Researcher: An arginine stands out on a strand of our target, a bacterial type II toxin-antitoxin system RelE/ParE family toxin, between other basic residues and a largely nonpolar loop. The binder facing it is an antibody Fv.

The target sequence is: MARQQIQITLGVRFFRTARGNEPVREWLNALGQIERRVIGEEIKTVQLGWPLGMPLVRKMSADLWEIRVMMPRRSARVLFTIVGDTMVLLHAFFKQSQTTPSDDLDVSVARLKALKRAI

The starting design is: VH: EVQLVESGGGLVKPGGSLRLSCAASGFSDDYFLEHWVRQAPGKGLEWVSSIFSDDGETYYADSVKGRFTISRDNSGNSLFLQMNSLRVEDTAVYYCARSVYVRNRNGNLSLKINWGQGTLVTVSS VL: QSVLTQTPSASGTPGQRVTISCSGSRSNIGGDFVYWFQQFPGAAPQLLIYRDNKRPSGVPARFSGSKSDTSASLAISGLRSEDEAHYYCAAWDGSGSSLVFGGGTKVTVL

Modeller: That residue is Arg68. Binder residues carry VH or VL, all others belong to the target, and numbering runs sequentially along each chain. The structures are computed, so every effect on binding is a prediction rather than a measurement.

Researcher: Does the VH D55E candidate represent an improvement in binding?

Modeller: Yes, a predicted improvement, making it the incumbent, the best design so far and the base for further mutations. VH Asp55 forms salt bridges with Arg68, Arg77 and Lys95, whereas the longer glutamate only grazes Lys95 and Gln98. VH Asp30 and VH Tyr31 also lose contacts, so the contacts do not explain the gain.

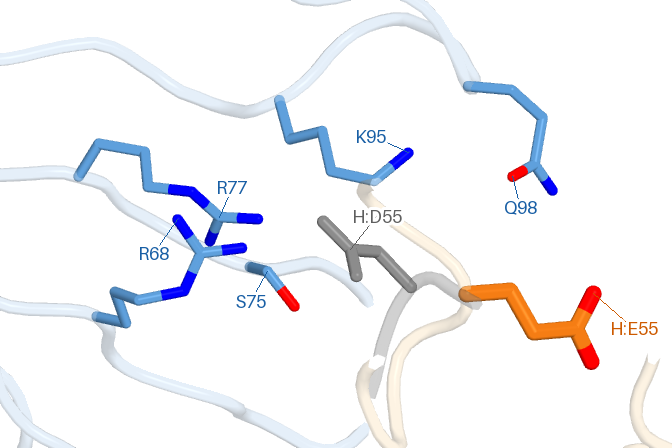
VH D55E near Arg68, Arg77 and Lys95, with the old side chain gray, the new one orange and target residues blue. In every panel, a dashed line is a polar contact in that particular model; the text goes by what most predictions agree on, which may be fewer bonds.

Researcher: Tell me plainly whether combining VH Y31F, S53W and V100Y helps or harms binding.

Modeller: It harms predicted binding severely, leaving no reliable docked arrangement. Phenylalanine lacks the hydroxyl of VH Tyr31, which hydrogen-bonds to Arg68, while large rings replace small residues at the edges of Met70 and Pro55. Crowding is plausible, but no single mutation can be blamed.

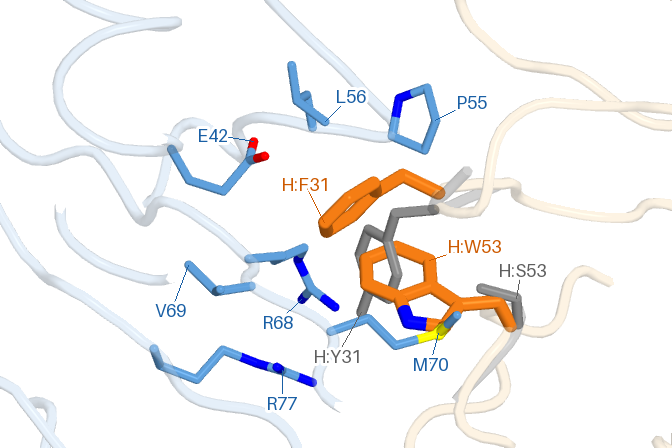
VH Y31F and S53W with target Pro55, Arg68 and Met70.

Researcher: Does VH E55D with E57N weaken or strengthen the grip?

Modeller: It greatly weakens the modelled grip, and the binder's placement becomes uncertain. In the incumbent, VH Glu57 pairs with Arg58, Arg68 and Arg77. Since VH E55D merely restores the starting residue, suspicion falls on putting neutral asparagine among those positive charges.

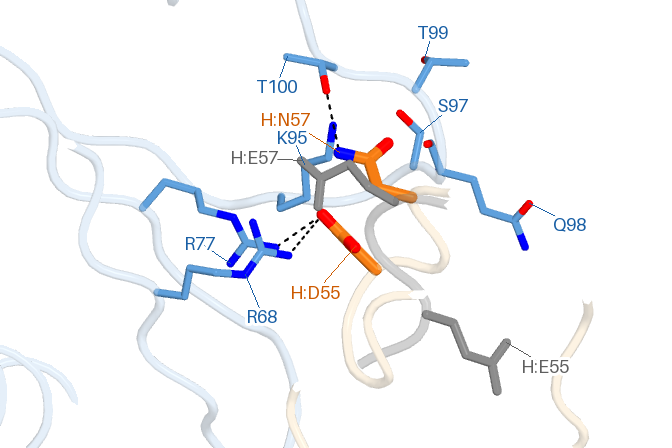
VH E57N and E55D with target Arg68, Arg77 and Lys95.

Researcher: Is VL K54Y an improvement?

Modeller: No, predicted binding is neither better nor worse. Lysine and tyrosine both rest against Gln5, which suggests that this contact has little preference between a charged chain and a ring. The incumbent stays.

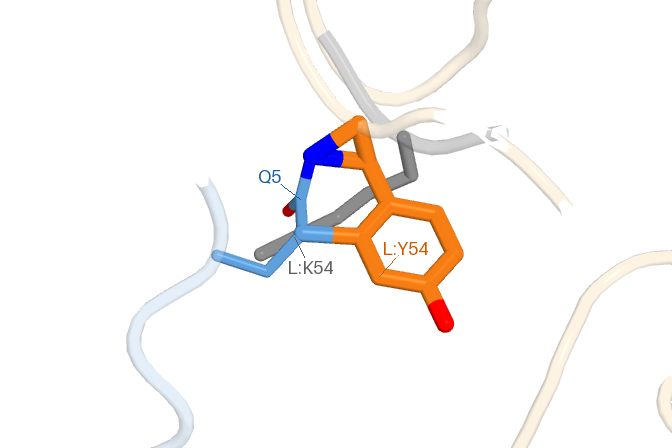
VL K54Y beside target Gln5.

Researcher: Does VH F52W help or harm?

Modeller: It harms binding in the prediction. Tryptophan meets Met54, Pro55 and Arg68 just as phenylalanine does, but VH Tyr31 loses its hydrogen bond to Arg68 and picks up Val69. The larger ring may disturb its surroundings without reaching anything new itself.

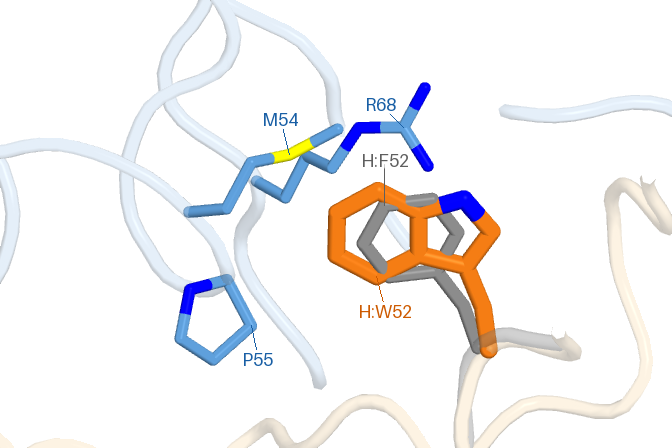
VH F52W with target Met54, Pro55 and Arg68.

Researcher: Could you advise me whether VH D54W weakens or strengthens the grip?

Modeller: It weakens the expected grip. VH Asp54 lies against Met70, hydrogen-bonds to Ser75 and forms a salt bridge with Arg77. Tryptophan instead spreads over Met70, Met71 and Pro72 and bonds to the Met71 backbone. Although VH Glu55 now pairs with Arg68 and Arg77, the new contacts apparently cannot replace the aspartate's polar ones.

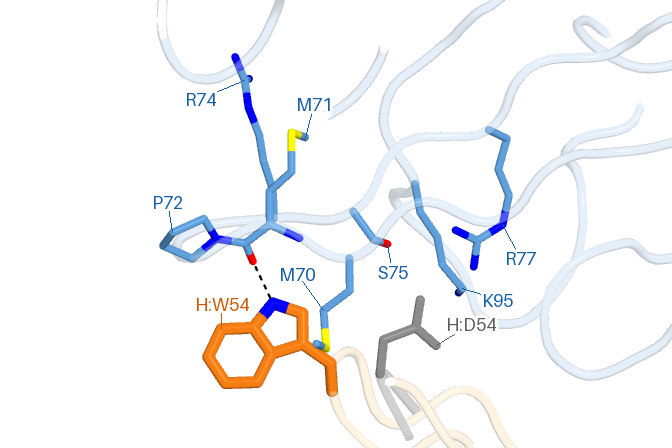
VH D54W with target Met70, Met71, Pro72, Ser75 and Arg77.

Researcher: Does VH D54E represent an improvement?

Modeller: No, a large predicted regression. Glutamate keeps the charge and the Met70 contact but loses Ser75 and Arg77. I infer that the carboxylate's placement matters, and that an extra methylene carries it out of position.

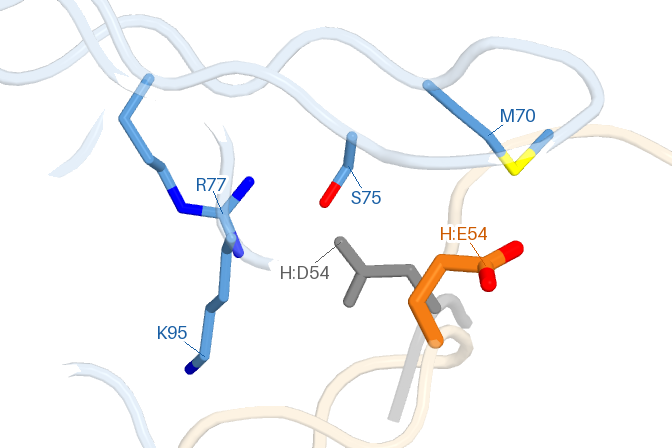
VH D54E with target Met70, Ser75 and Arg77.

Researcher: Tell me whether VH F52D, Y59A and Y101P together help or harm.

Modeller: They harm computed binding badly, and no trustworthy complex emerges. The candidate strips away the rings of VH Phe52 at Met54 and Pro55, VH Tyr59 at Arg58, and VH Tyr101 at Leu52, Pro55 and Leu56. Proline may also reshape CDR-H3, but these effects cannot be separated.

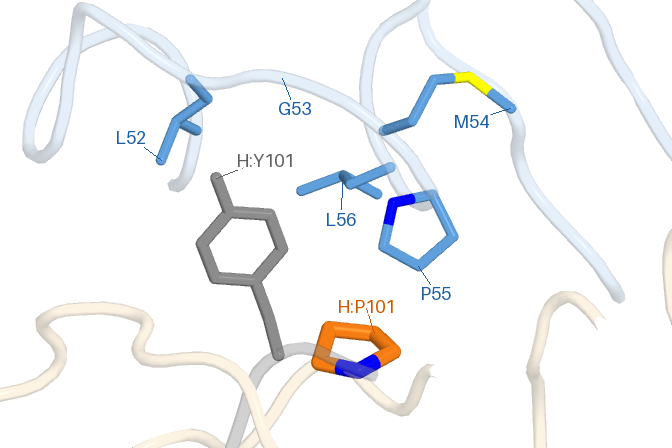
VH Y101P with the target loop from Leu52 to Leu56.

Researcher: Does VH Y31L with VL G31R loosen or tighten the grip?

Modeller: It tightens the predicted grip, and this candidate becomes the incumbent. VH Leu31 stays against Arg68 and Met70, giving up tyrosine's Pro55 contact and hydrogen bond to Arg68. VL Arg31 keeps glycine's backbone hydrogen bond to Lys59, while VL Ser95 gains a bond to Arg58. Leucine may suit the methionine and the arginine's hydrocarbon stem, but the credit belongs to the pair.

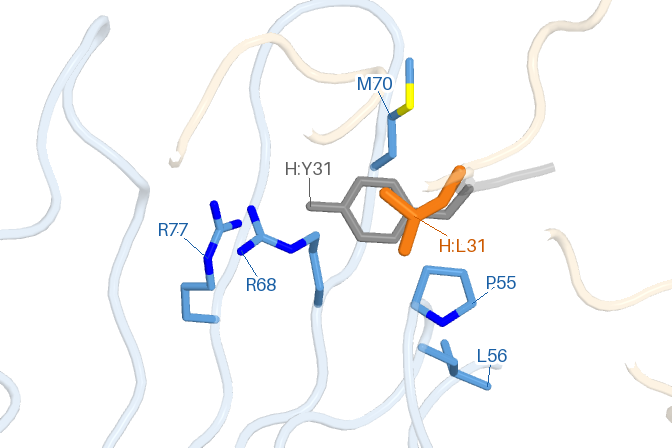
VH Y31L with target Pro55, Arg68 and Met70.

Researcher: Does VH D54R improve on that?

Modeller: No, it is a predicted regression. Arginine retains only Met70, losing aspartate's salt bridges to Arg68 and Arg77 and its hydrogen bond to Ser75. VH Glu55 takes over at Ser75 and Arg77, apparently without making up the loss. A positive charge probably also sits poorly in this basic patch.

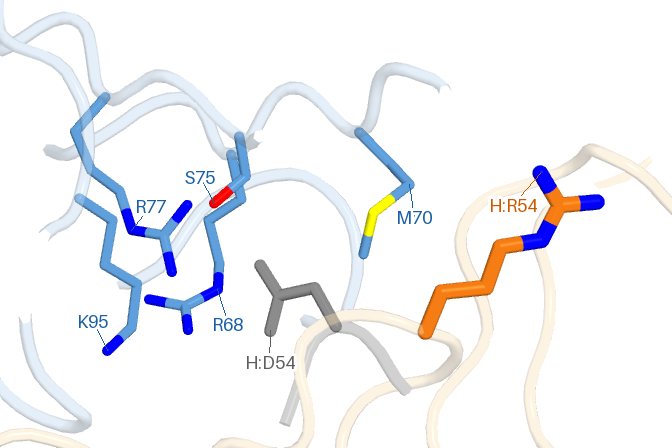
VH D54R with target Arg68, Met70, Ser75 and Arg77.

Researcher: Plainly, does VH F52V with S99D help or harm?

Modeller: It harms modelled binding greatly, with no dependable placement to inspect. Valine removes the ring beside Met54, Pro55 and Arg68, and aspartate adds a charge where VH Ser99 just brushes Pro55. An acid near that nonpolar residue could be costly, though either mutation might be responsible.

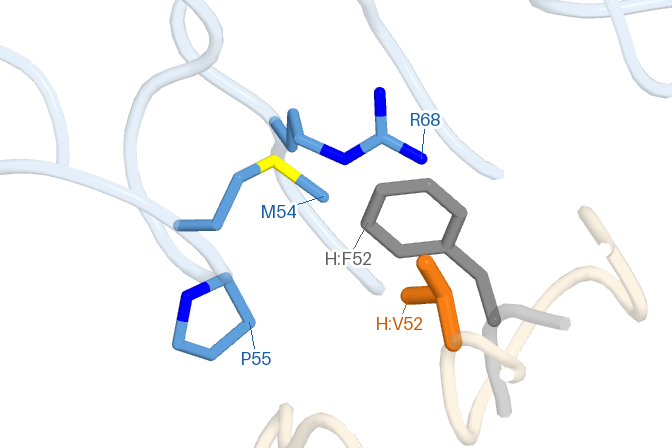
VH F52V with target Met54, Pro55 and Arg68.

Researcher: Do VL R51L and W92M together weaken or strengthen the grip?

Modeller: Neither, the predicted grip is essentially unchanged, so they are not kept. VL Leu51 trades arginine's hydrogen bond to the Pro51 backbone for contact with Leu52. VL Met92 finds no lasting partner where tryptophan meets Met54, and VL Phe33 loses Leu52 and Gly53. These VL contacts appear negotiable.

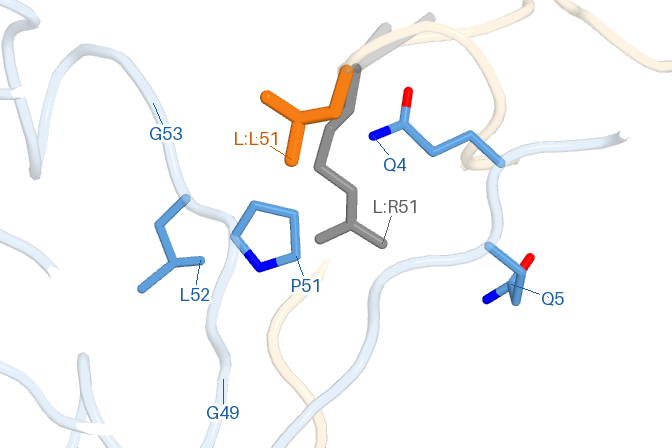
VL R51L with target Pro51, Leu52 and Gly53.

Researcher: Is the VH F52S candidate an improvement?

Modeller: No, computed binding is neither better nor worse, and phenylalanine stays. Serine gives up Met54 and Pro55 and scarcely reaches Arg68, but VH Leu33 gains contact with Pro55, perhaps compensating. The ring thus seems dispensable, and its removal alone is unlikely to explain the combinations containing VH F52D or F52V.

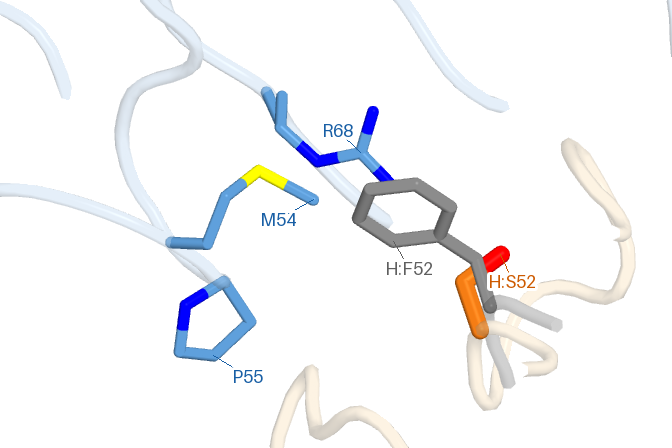
VH F52S with target Met54, Pro55 and Arg68.

Researcher: Does VH D30S with VL S95W help or harm?

Modeller: Neither, really, in the prediction, so the incumbent stands. Either residue at VH position 30 only skims Met70. VL Trp95 keeps the backbone hydrogen bond to Arg58, loses serine's side-chain bond, and lies along Lys59 through Ala62. Meanwhile VH Leu33 loses Met54, so gains and losses may cancel.

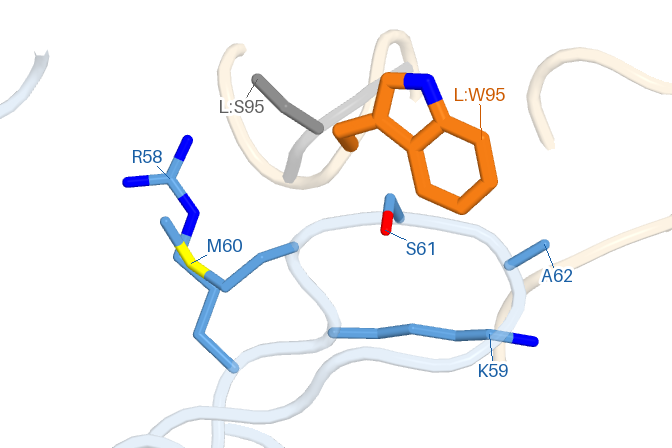
VL S95W with the target stretch from Arg58 to Ala62.

Researcher: Is the grip weaker or stronger with VH F32D and Y59H?

Modeller: Weaker, as modelled. VH position 32 remains marginal to Pro55, but VH His59 hardly reaches Arg58, which tyrosine both leans on and hydrogen-bonds to. VL Ser95 loses a bond to Arg58 too. A poorer hold on that arginine is a plausible cause, though the new aspartate may contribute.

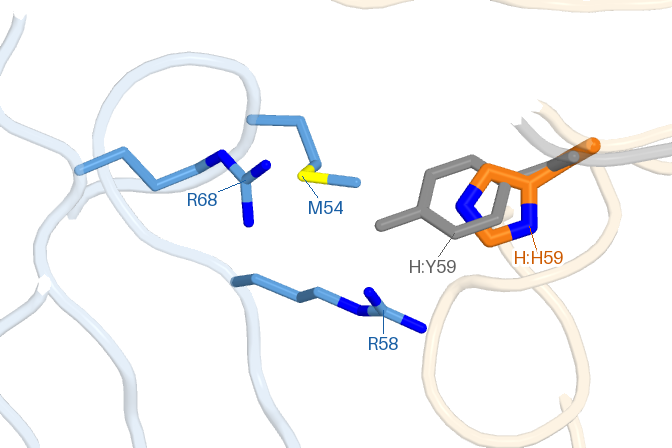
VH Y59H with target Met54, Arg58 and Arg68.

Researcher: Does VH E55D with VL P56A and S95D represent an improvement?

Modeller: Yes, a predicted improvement, and all three enter the incumbent. Where glutamate only grazes Lys95 and Ser97, VH Asp55 forms salt bridges with Arg68 and Arg77 and touches Ser75. VL Asp95 keeps the backbone bond to Arg58 and replaces serine's side-chain bond with a salt bridge. VL position 56 has no stable target contact either way. Better charge pairing is a reasonable inference, but glutamate is favored at VH position 55 in the starting design, so the reversal cannot be credited alone.

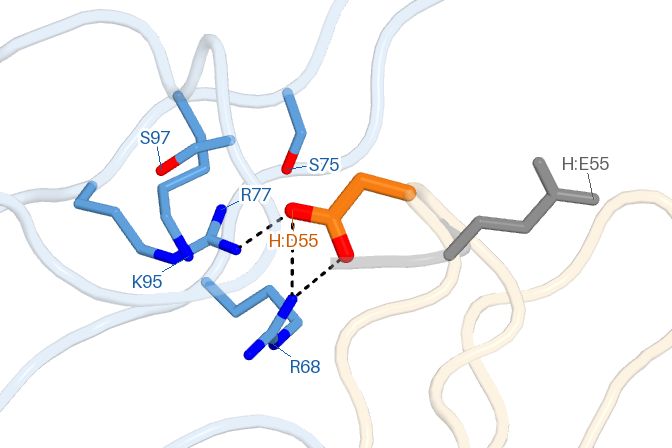
VH E55D with target Arg68, Ser75 and Arg77.

Researcher: Tell me whether VH T58L with Y101N helps or harms.

Modeller: Neither, really; expected binding is about level, and the incumbent stays. VH Leu58 loses threonine's faint contact with Gln98. VH Tyr101 covers Leu52, Gly53, Pro55 and Leu56 and bonds to the Gly53 backbone, whereas asparagine keeps Pro55 and bonds to the backbones of Met54 and Leu56. Those hydrogen bonds may offset the lost ring, although neighboring contacts also shift.

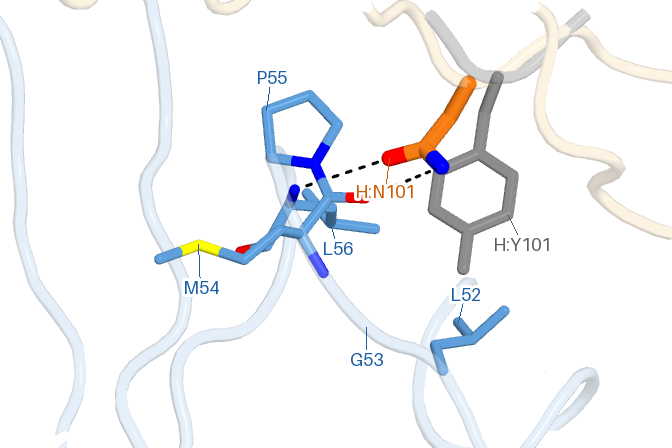
VH Y101N with target Leu52, Gly53, Met54, Pro55 and Leu56.

Researcher: Which design is best overall?

Modeller: The one carrying VH Y31L and VL G31R, P56A and S95D, with VH position 55 back at aspartate. Its predicted binding is far better than the starting design's, and its interface is modelled with confidence.

Its sequence is: VH: EVQLVESGGGLVKPGGSLRLSCAASGFSDDLFLEHWVRQAPGKGLEWVSSIFSDDGETYYADSVKGRFTISRDNSGNSLFLQMNSLRVEDTAVYYCARSVYVRNRNGNLSLKINWGQGTLVTVSS VL: QSVLTQTPSASGTPGQRVTISCSGSRSNIGRDFVYWFQQFPGAAPQLLIYRDNKRASGVPARFSGSKSDTSASLAISGLRSEDEAHYYCAAWDGDGSSLVFGGGTKVTVL

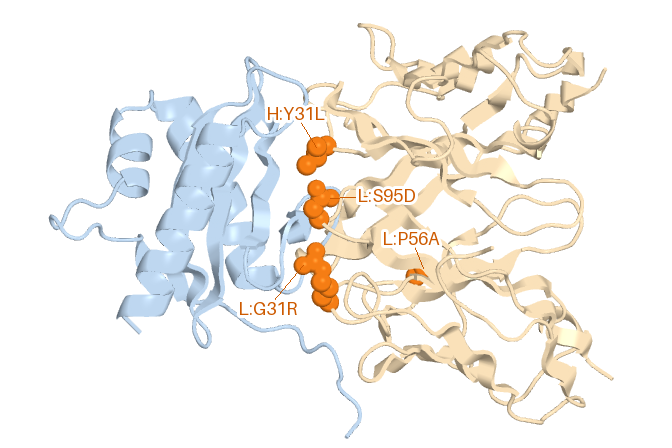
The whole final complex, with the target pale blue, the binder pale orange and side chains that differ from the start as orange spheres.

Researcher: What does this target want from a binder?

Modeller: The predictions favor acidic side chains facing Arg68, Arg77 and Lys95. The clearest case is VH Asp54, whose short side chain also bonds to Ser75 and outperforms glutamate, tryptophan and arginine. VH Glu57 appears important too, while the better acid at VH position 55 may depend on context. At Arg58, they favor VH Tyr59 and VL Asp95, though that evidence comes from combined mutations.

Beside the charges, the favored design covers the nonpolar surface from Pro51 to Leu56, along with Met70, using VH Leu31, VH Phe52, VH Tyr101 and VL Phe33. This region seems more forgiving, tolerating serine at VH position 52 and, in a paired change, asparagine at VH position 101. The predictions argue against replacing VH Asp54, neutralizing VH Glu57, enlarging VH Phe52 to tryptophan, or adding or removing several VH interface rings at once.